Researcher: The target is the UPF0352 protein AHAT_17680 from Gammaproteobacteria: MAIVSKYSTEQVEQLLNDVLKVVDNHNVTTDLALMVLGNATTCLINQRVAPEQRKKLSEGFAKALQSSIDEK

The starting binder is a nanobody, numbered sequentially rather than by an antibody scheme: QVQLVESGGGVVQPGRSLRLSCAASGFTSKWYRLGWYRQAPGKQRELVAYISVSTGATRYADSVKGRFTISRDNSKNTMYLQMNSLKPEDTAVYYCARITQFYGEATYWGQGTQVTVSS

The predicted pose of the binder on its target:
Amino acid sequence: MAIVSKYSTEQVEQLLNDVLKVVDNHNVTTDLALMVLGNATTCLINQRVAPEQRKKLSEGFAKALQSSIDEK
Amino acid sequence: QVQLVESGGGVVQPGRSLRLSCAASGFTSKWYRLGWYRQAPGKQRELVAYISVSTGATRYADSVKGRFTISRDNSKNTMYLQMNSLKPEDTAVYYCARITQFYGEATYWGQGTQVTVSS
């Protein structure tokens, strides 16, 4: 059987689509959209992650973002 | 519900070709990758190739570049792996996987199809 992540695919897809739809509905520039999403990520880390874990988590997140972008 | 079903595996001689298919269903967006992994006996499962559904961008493991080609047919929700110039070291169970764009996490796996390359 399939080996899956700790999150249901349906939950992830629905949340992703909702977030992207909000951004699209505001018809904002790419710069503004990225600013808001970055601030949202920062707020969640500061709110939900213990202080002593934040540096390792944020470094991992940044590396993952860089490596996740399609190259053409 | 996401389902991935592989087919096309078999036993072939070195130098020959096989084409693997992955029938995928349950798509609700284009923000993911589809890929092929393989696992030889006693080895860790390794990425062979992926294709990004949103952009069409592809990536290949060094060991298969120039020999394998990944493609996708949107009209049939089917991904393919064309495997040319097969070698004994390509022998493995091949798995279709659905992969996140961020972190590259395989979130769903098929059950696998055996490919055996031997004289």
């Amino acid at each position: 059987m399939a080996i899956v992540s700790k999150y249901s695919t349906e939950q992830v897809e629905q949340l992703l689509n909702d977030v992207l739809k909000v951004v699209d509905n505001h018809n904002v520039t790419t710069d503004l959209a990225l600013m808001v999403l970055g601030n949202a990520t920062t707020c969640l880390i500061n709110q939900r992650v213990a202080p002593e874990q934040r540096k390792k988590l944020s470094e991992g997140f940044a590396k993952a973002l860089q490596s996740s972008i399609d190259e053409k | 519900q996401v389902q991935l079903v592989e087919s096309g595996g078999g036993v072939v001689q070195p130098g020959r070709s096989l084409r693997l298919s992955c029938a995928a269903s349950g798509f609700t967006s284009k923000w993911y990758r589809l890929g092929w992994y393989r696992q030889a006996p006693g080895k860790q499962r390794e990425l062979v190739a992926y294709i990004s559904v949103s952009t069409g961008a592809t990536r290949y493991a060094d060991s298969v570049k120039g020999r394998f080609t990944i493609s996708r047919d949107n009209s049939k929700n089917t991904m393919y792996l064309q495997m040319n110039s097969l070698k004994p070291e390509d022998t493995a169970v091949y798995y279709c996987a659905r992969i996140t764009q961020f972190y590259g996490e395989a979130t769903y796996w098929g059950q696998g199809t055996q490919v055996t390359v031997s004289s």

How does it sit?

Modeller: All structures and outcomes here are computed, not measured. The binder's CDR3 loop rests Phe102 against target helix residues Phe61, Ala64 and Leu65. Binder Arg33, Ser52 and Thr55 converge on target Asp70, while binder Thr28 and Arg98 reach target Glu13. Framework residue Trp109 lies against the target's N-terminal tail.

Researcher: Do R33F in CDR1 and R98H in CDR3 make the association less stable?

Modeller: Yes, it is predicted to be less stable, so the start remains the running best. The arginines form salt bridges with target Asp70 and Glu13, respectively, and the mutant cannot be placed reliably. Lost charge pairing may be responsible, but neither mutation is isolated.

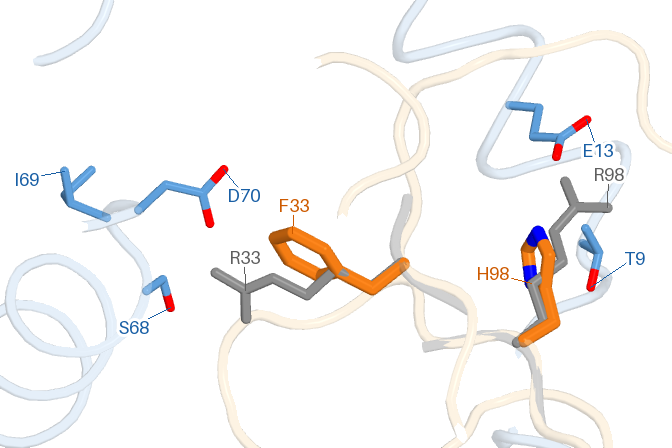
R33F and R98H are overlaid on the starting pose near target Glu13, Ser68 and Asp70, with old side chains gray, new ones orange and target residues blue. The close-ups each come from a single predicted structure, whose polar contacts are dashed; only those that persist from model to model count as bonds in the text.

Researcher: Is binding lower or higher after T28H in CDR1?

Modeller: Neither; predicted binding is essentially the same, and the start stays. Threonine hydrogen-bonds to target Glu13, whereas histidine finds no lasting partner, suggesting that this bond contributes little here.

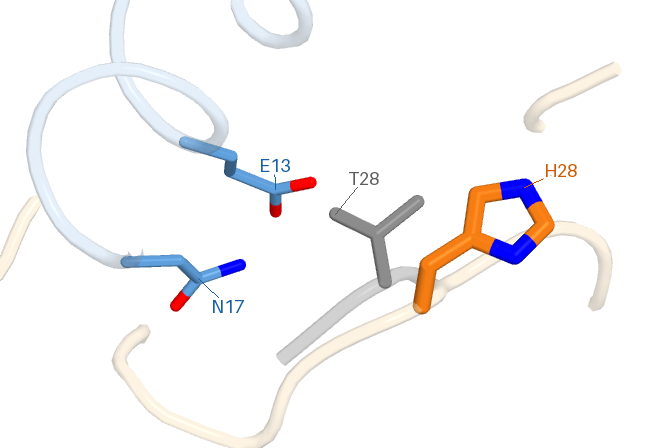
T28H is shown beside target Glu13 and Asn17.

Researcher: Which binds more tightly, the running best or a mutant with A57Y in CDR2 and F102Y in CDR3?

Modeller: The mutant does in the predictions, and becomes the running best. Binder Tyr57 extends alanine's contact with target Asp70 to Glu71 and Lys72, while binder Tyr102 keeps phenylalanine's partners. The pose shifts, adding a backbone hydrogen bond between binder Arg45 and target Ala2. Broader packing may help, though neither mutation can take sole credit.

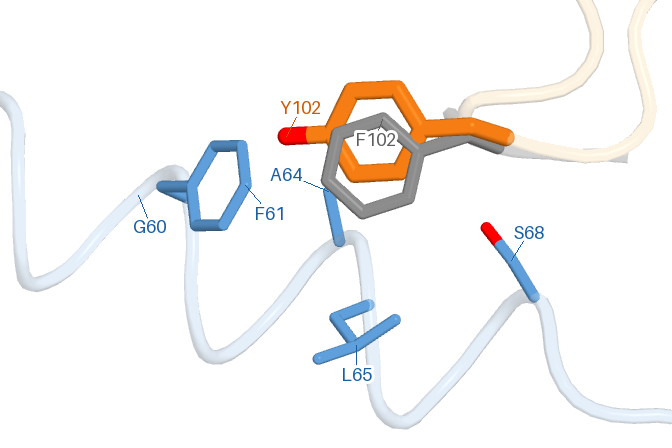
F102Y is shown with target Phe61, Ala64 and Leu65.

Researcher: Is W31Y in CDR1 with T107A in CDR3 an improvement?

Modeller: No, it is a predicted step backward. Either ring at binder position 31 touches target Leu20. Alanine still touches target Thr9, but loses threonine's hydrogen bond to it and the contact with target Ser5. That could explain the decline, although the smaller ring may contribute.

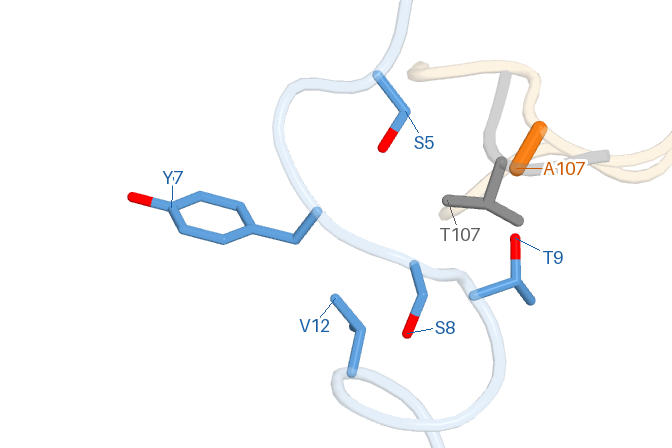
T107A is shown with target Ser5 and Thr9.

Researcher: Does W31F with E105Y in CDR3 bring a gain in affinity?

Modeller: No, computed affinity falls sharply. Binder Trp31 meets target Leu20, and binder Glu105 lies against target Ile3 and hydrogen-bonds to Ser5. The mutant has no dependable pose, so a poor fit of tyrosine against the tail is only a possibility.

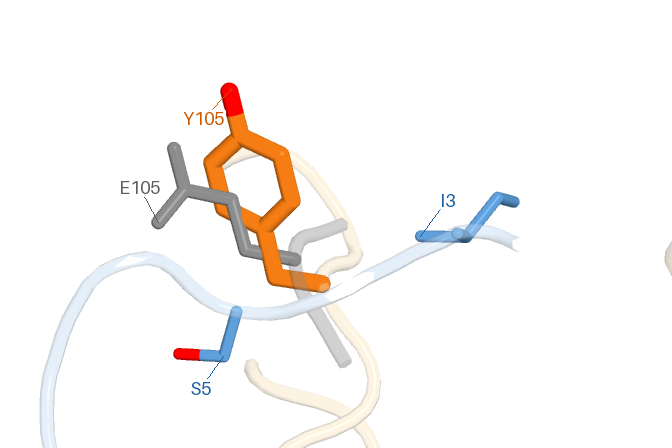
E105Y is shown beside target Ile3 and Ser5.

Researcher: Which direction does binding move with W31N and Y102F?

Modeller: Downward, in the predictions. Binder Phe102 keeps the same helix partners, but Asn31 only grazes target Leu16 and Leu20. A small polar side chain probably covers leucine less well than tryptophan, though the two mutations' effects cannot be separated.

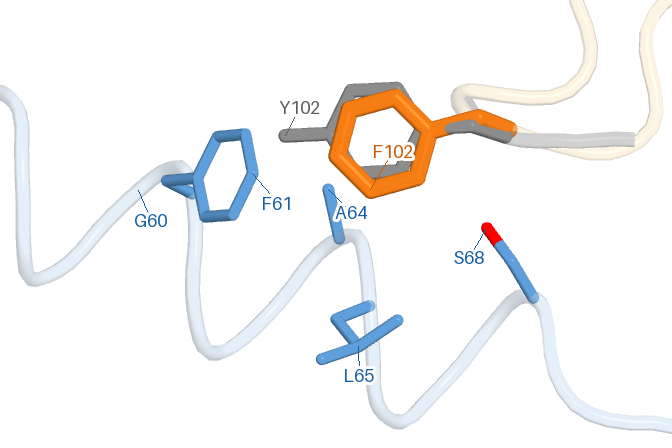
Y102F is shown with target Phe61, Ala64 and Leu65.

Researcher: Do T28D and the CDR2 mutation S52D destabilize the association?

Modeller: Yes, it is predicted to be far less stable, with no trustworthy pose. Binder Thr28 has no steady partner in the running best, while Ser52 hydrogen-bonds to target Asp70. Aspartate there would replace a donor with a repelling charge, and binder Asp28 might likewise repel target Glu13.

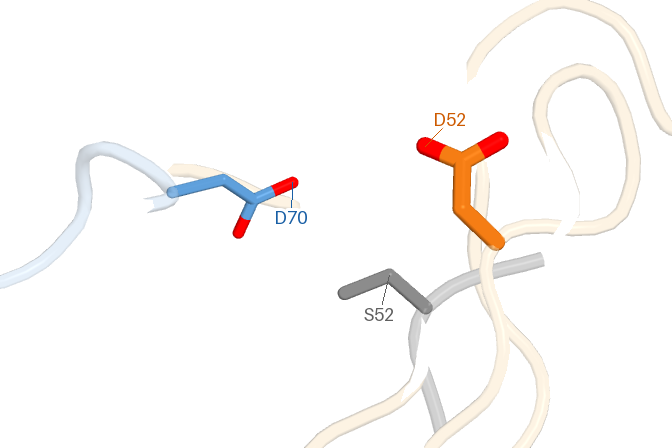
S52D is shown beside target Asp70.

Researcher: Is binding lower or higher after E105W alone?

Modeller: Predicted binding is much lower, and the mutant's placement is uncertain. The bulky indole probably cannot reproduce glutamate's fit against target Ile3 and hydrogen bond to Ser5.

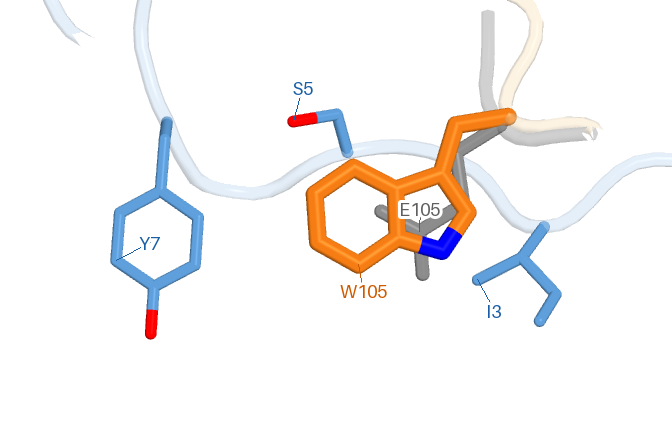
E105W is shown with target Ile3, Ser5 and Tyr7.

Researcher: Compare Y102L with the running best: which binds more tightly?

Modeller: The mutant is predicted to, and becomes the running best. Leucine touches target Phe61, Ala64 and Leu65, as tyrosine does. Neighbouring binder Tyr103 gains contact with target Phe61, giving up target Ile3 and a backbone hydrogen bond to Ser68. A smaller hydrophobic side chain may let the loop settle better against the helix.

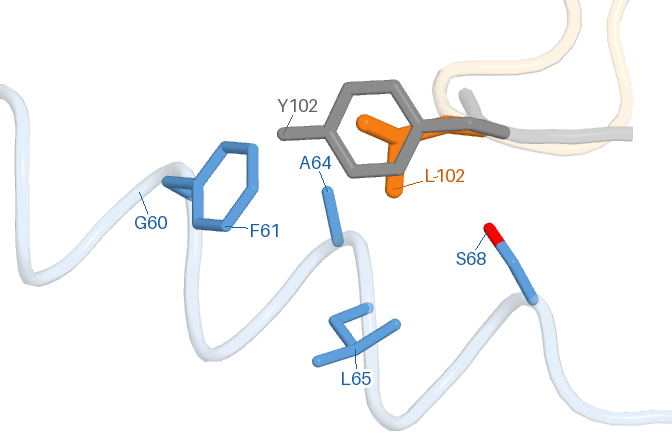
Y102L is shown with target Phe61, Ala64 and Leu65.

Researcher: Does R33K with T107D improve on that?

Modeller: No, it is a large predicted setback, without a reliable pose. Binder Arg33 bonds to both target Asp70 and the Ser68 backbone, which lysine may struggle to do despite its charge. Aspartate also puts a charge where binder Thr107 fits against target Ser5 and Thr9. Either could hurt.

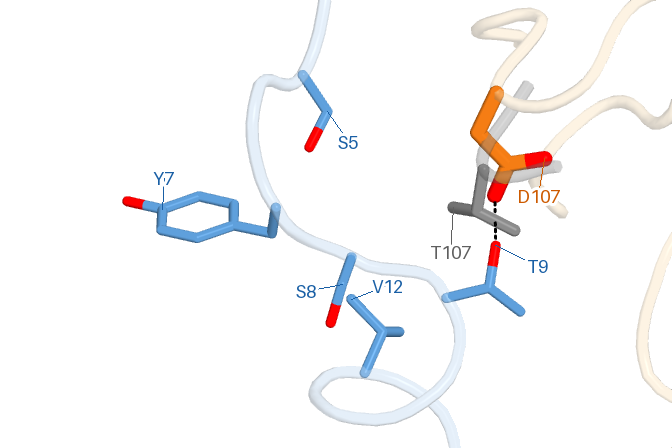
T107D is shown with target Ser5 and Thr9.

Researcher: Does F27H in CDR1 with Y57R raise affinity?

Modeller: No, expected affinity drops steeply, and no convincing pose emerges. Binder Phe27 lies against target Glu13 and Gln14, and binder Tyr57 along target Asp70 to Lys72. More polar replacements may sacrifice this ring packing, even with acidic partners available to arginine.

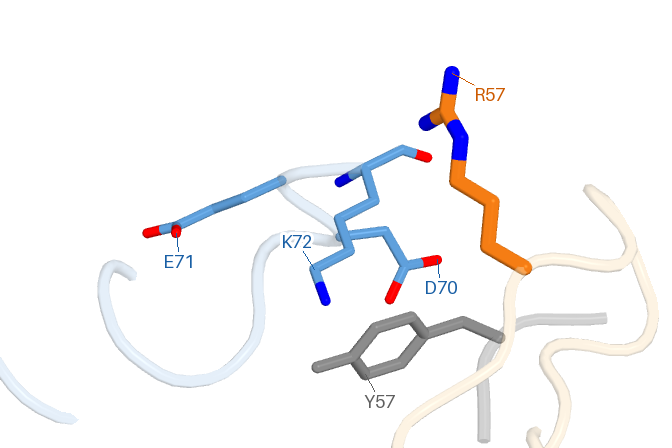
Y57R is shown with target Asp70, Glu71 and Lys72.

Researcher: Which way does binding move with E105W, now that the binder carries Leu102?

Modeller: Downward again, as modelled. This time tryptophan settles against target Tyr7, which apparently does not repay the loss of glutamate's contacts with target Ile3 and Ser5.

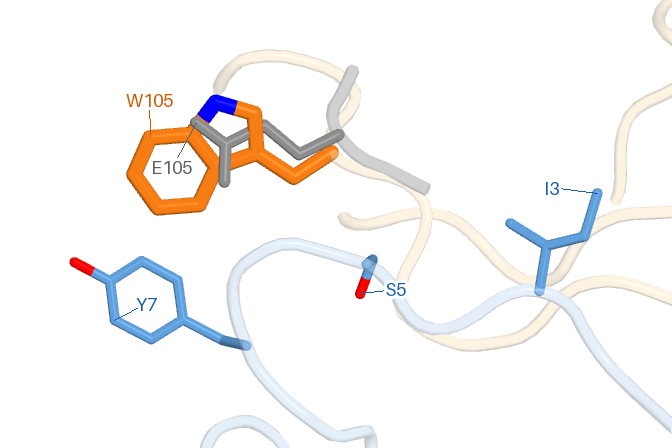
E105W is shown with target Ile3, Ser5 and Tyr7.

Researcher: Does T107H make the association less stable?

Modeller: Yes, predicted stability falls. Like threonine, histidine touches target Ser5 and Thr9, and it adds hydrogen bonds to target Ser5 and the Tyr7 backbone. However, the backbone bond to target Thr9 disappears, and binder Trp109 leaves target Ala2. The larger ring may disturb how the tail sits.

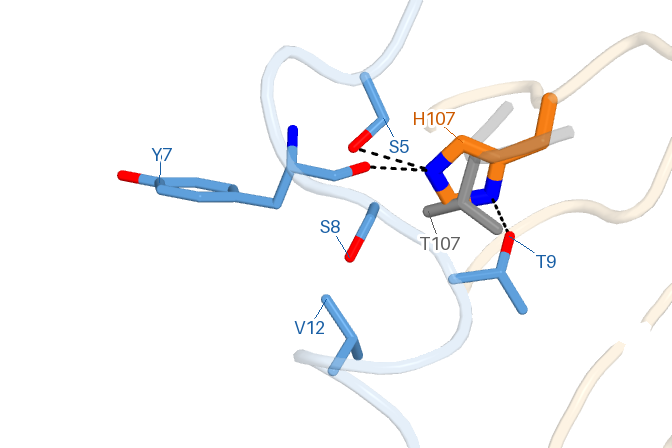
T107H is shown with target Ser5, Tyr7 and Thr9.

Researcher: Is binding lower or higher after Y57F?

Modeller: Neither; it is predicted to be about the same, so tyrosine stays. Both rings cover target Asp70, Glu71 and Lys72, suggesting that the hydroxyl is dispensable.

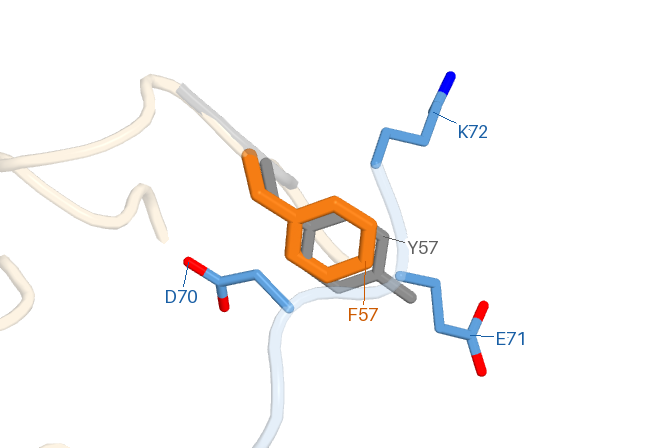
Y57F is shown with target Asp70, Glu71 and Lys72.

Researcher: Which binds more tightly, the running best or its R98H mutant?

Modeller: The predictions favor the mutant, which becomes the running best. Histidine keeps arginine's contact with target Thr9 but loses the salt bridge to Glu13. Meanwhile, binder Val2 gains contact with target Glu10, binder Phe27 meets target Thr9, and the binder's Thr28 backbone bonds to target Glu13. The shorter side chain may let these neighbours approach. This also casts suspicion on R33F in the earlier pair, although the background differs.

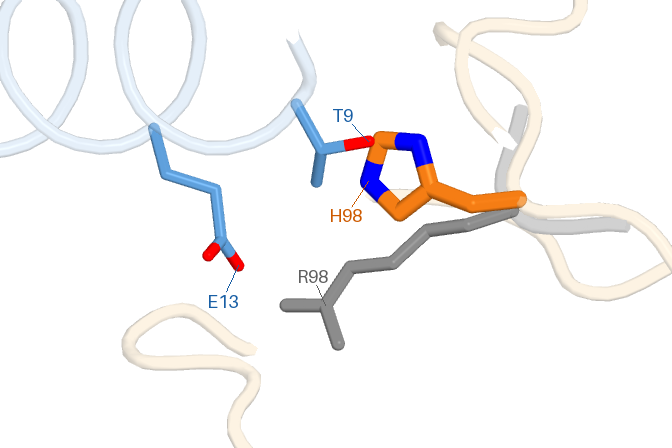
R98H is shown with target Thr9 and Glu13.

Researcher: Is Y57K an improvement?

Modeller: No, it is predicted to be a large step backward. Lysine touches target Asp70 and bonds to the Glu71 backbone, but loses tyrosine's packing against target Glu71 and Lys72. Binder Phe27 also leaves target Glu13. A broad ring seems more useful here than a positive charge.

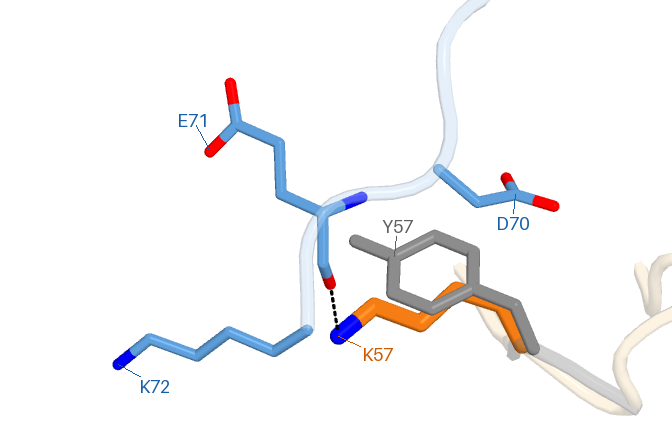
Y57K is shown with target Asp70, Glu71 and Lys72.

Researcher: Is T55R in CDR2 a gain-of-affinity mutation?

Modeller: No, it reduces predicted affinity. Threonine hydrogen-bonds to target Asp70, while arginine makes no persistent contact, perhaps being too long to use the same partner.

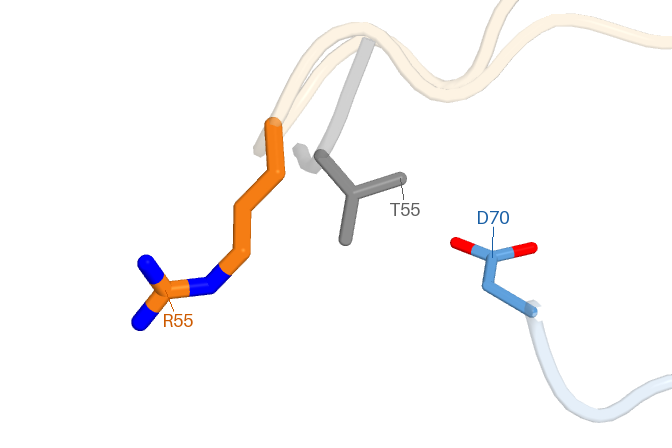
T55R is shown beside target Asp70.

Researcher: Which design is best overall?

Modeller: The one carrying A57Y, R98H and F102L relative to the start. Its predicted binding is far better, with moderate confidence in the interface. Its sequence is: QVQLVESGGGVVQPGRSLRLSCAASGFTSKWYRLGWYRQAPGKQRELVAYISVSTGYTRYADSVKGRFTISRDNSKNTMYLQMNSLKPEDTAVYYCAHITQLYGEATYWGQGTQVTVSS

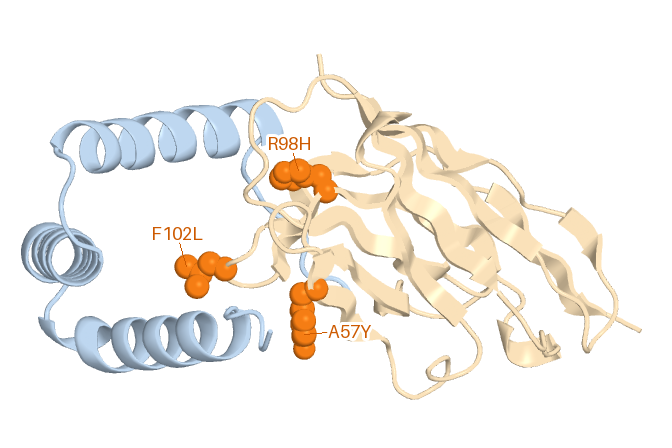
The final complex shows the target in pale blue, the binder in pale orange and side chains that differ from the start as orange spheres.

Researcher: What does this target want from a binder?

Modeller: The predictions favor leucine at binder position 102 against target Phe61, Ala64 and Leu65, an aromatic ring at 57 along the target's C-terminus, and histidine over arginine at 98 beside target Thr9. They support keeping binder Glu105 and Thr107 against the target's N-terminal stretch, binder Arg33 and the short hydroxyl side chains at 52 and 55 around target Asp70, and binder Trp31 over target Leu16 and Leu20. The evidence for positions 31, 33 and 52 comes only from paired mutations.

They disfavor bulky rings at binder positions 105 and 107, long positive side chains at 55 and 57, and probably an acid facing target Asp70. Fit appears to count for more here than an extra hydrogen bond or an opposite charge.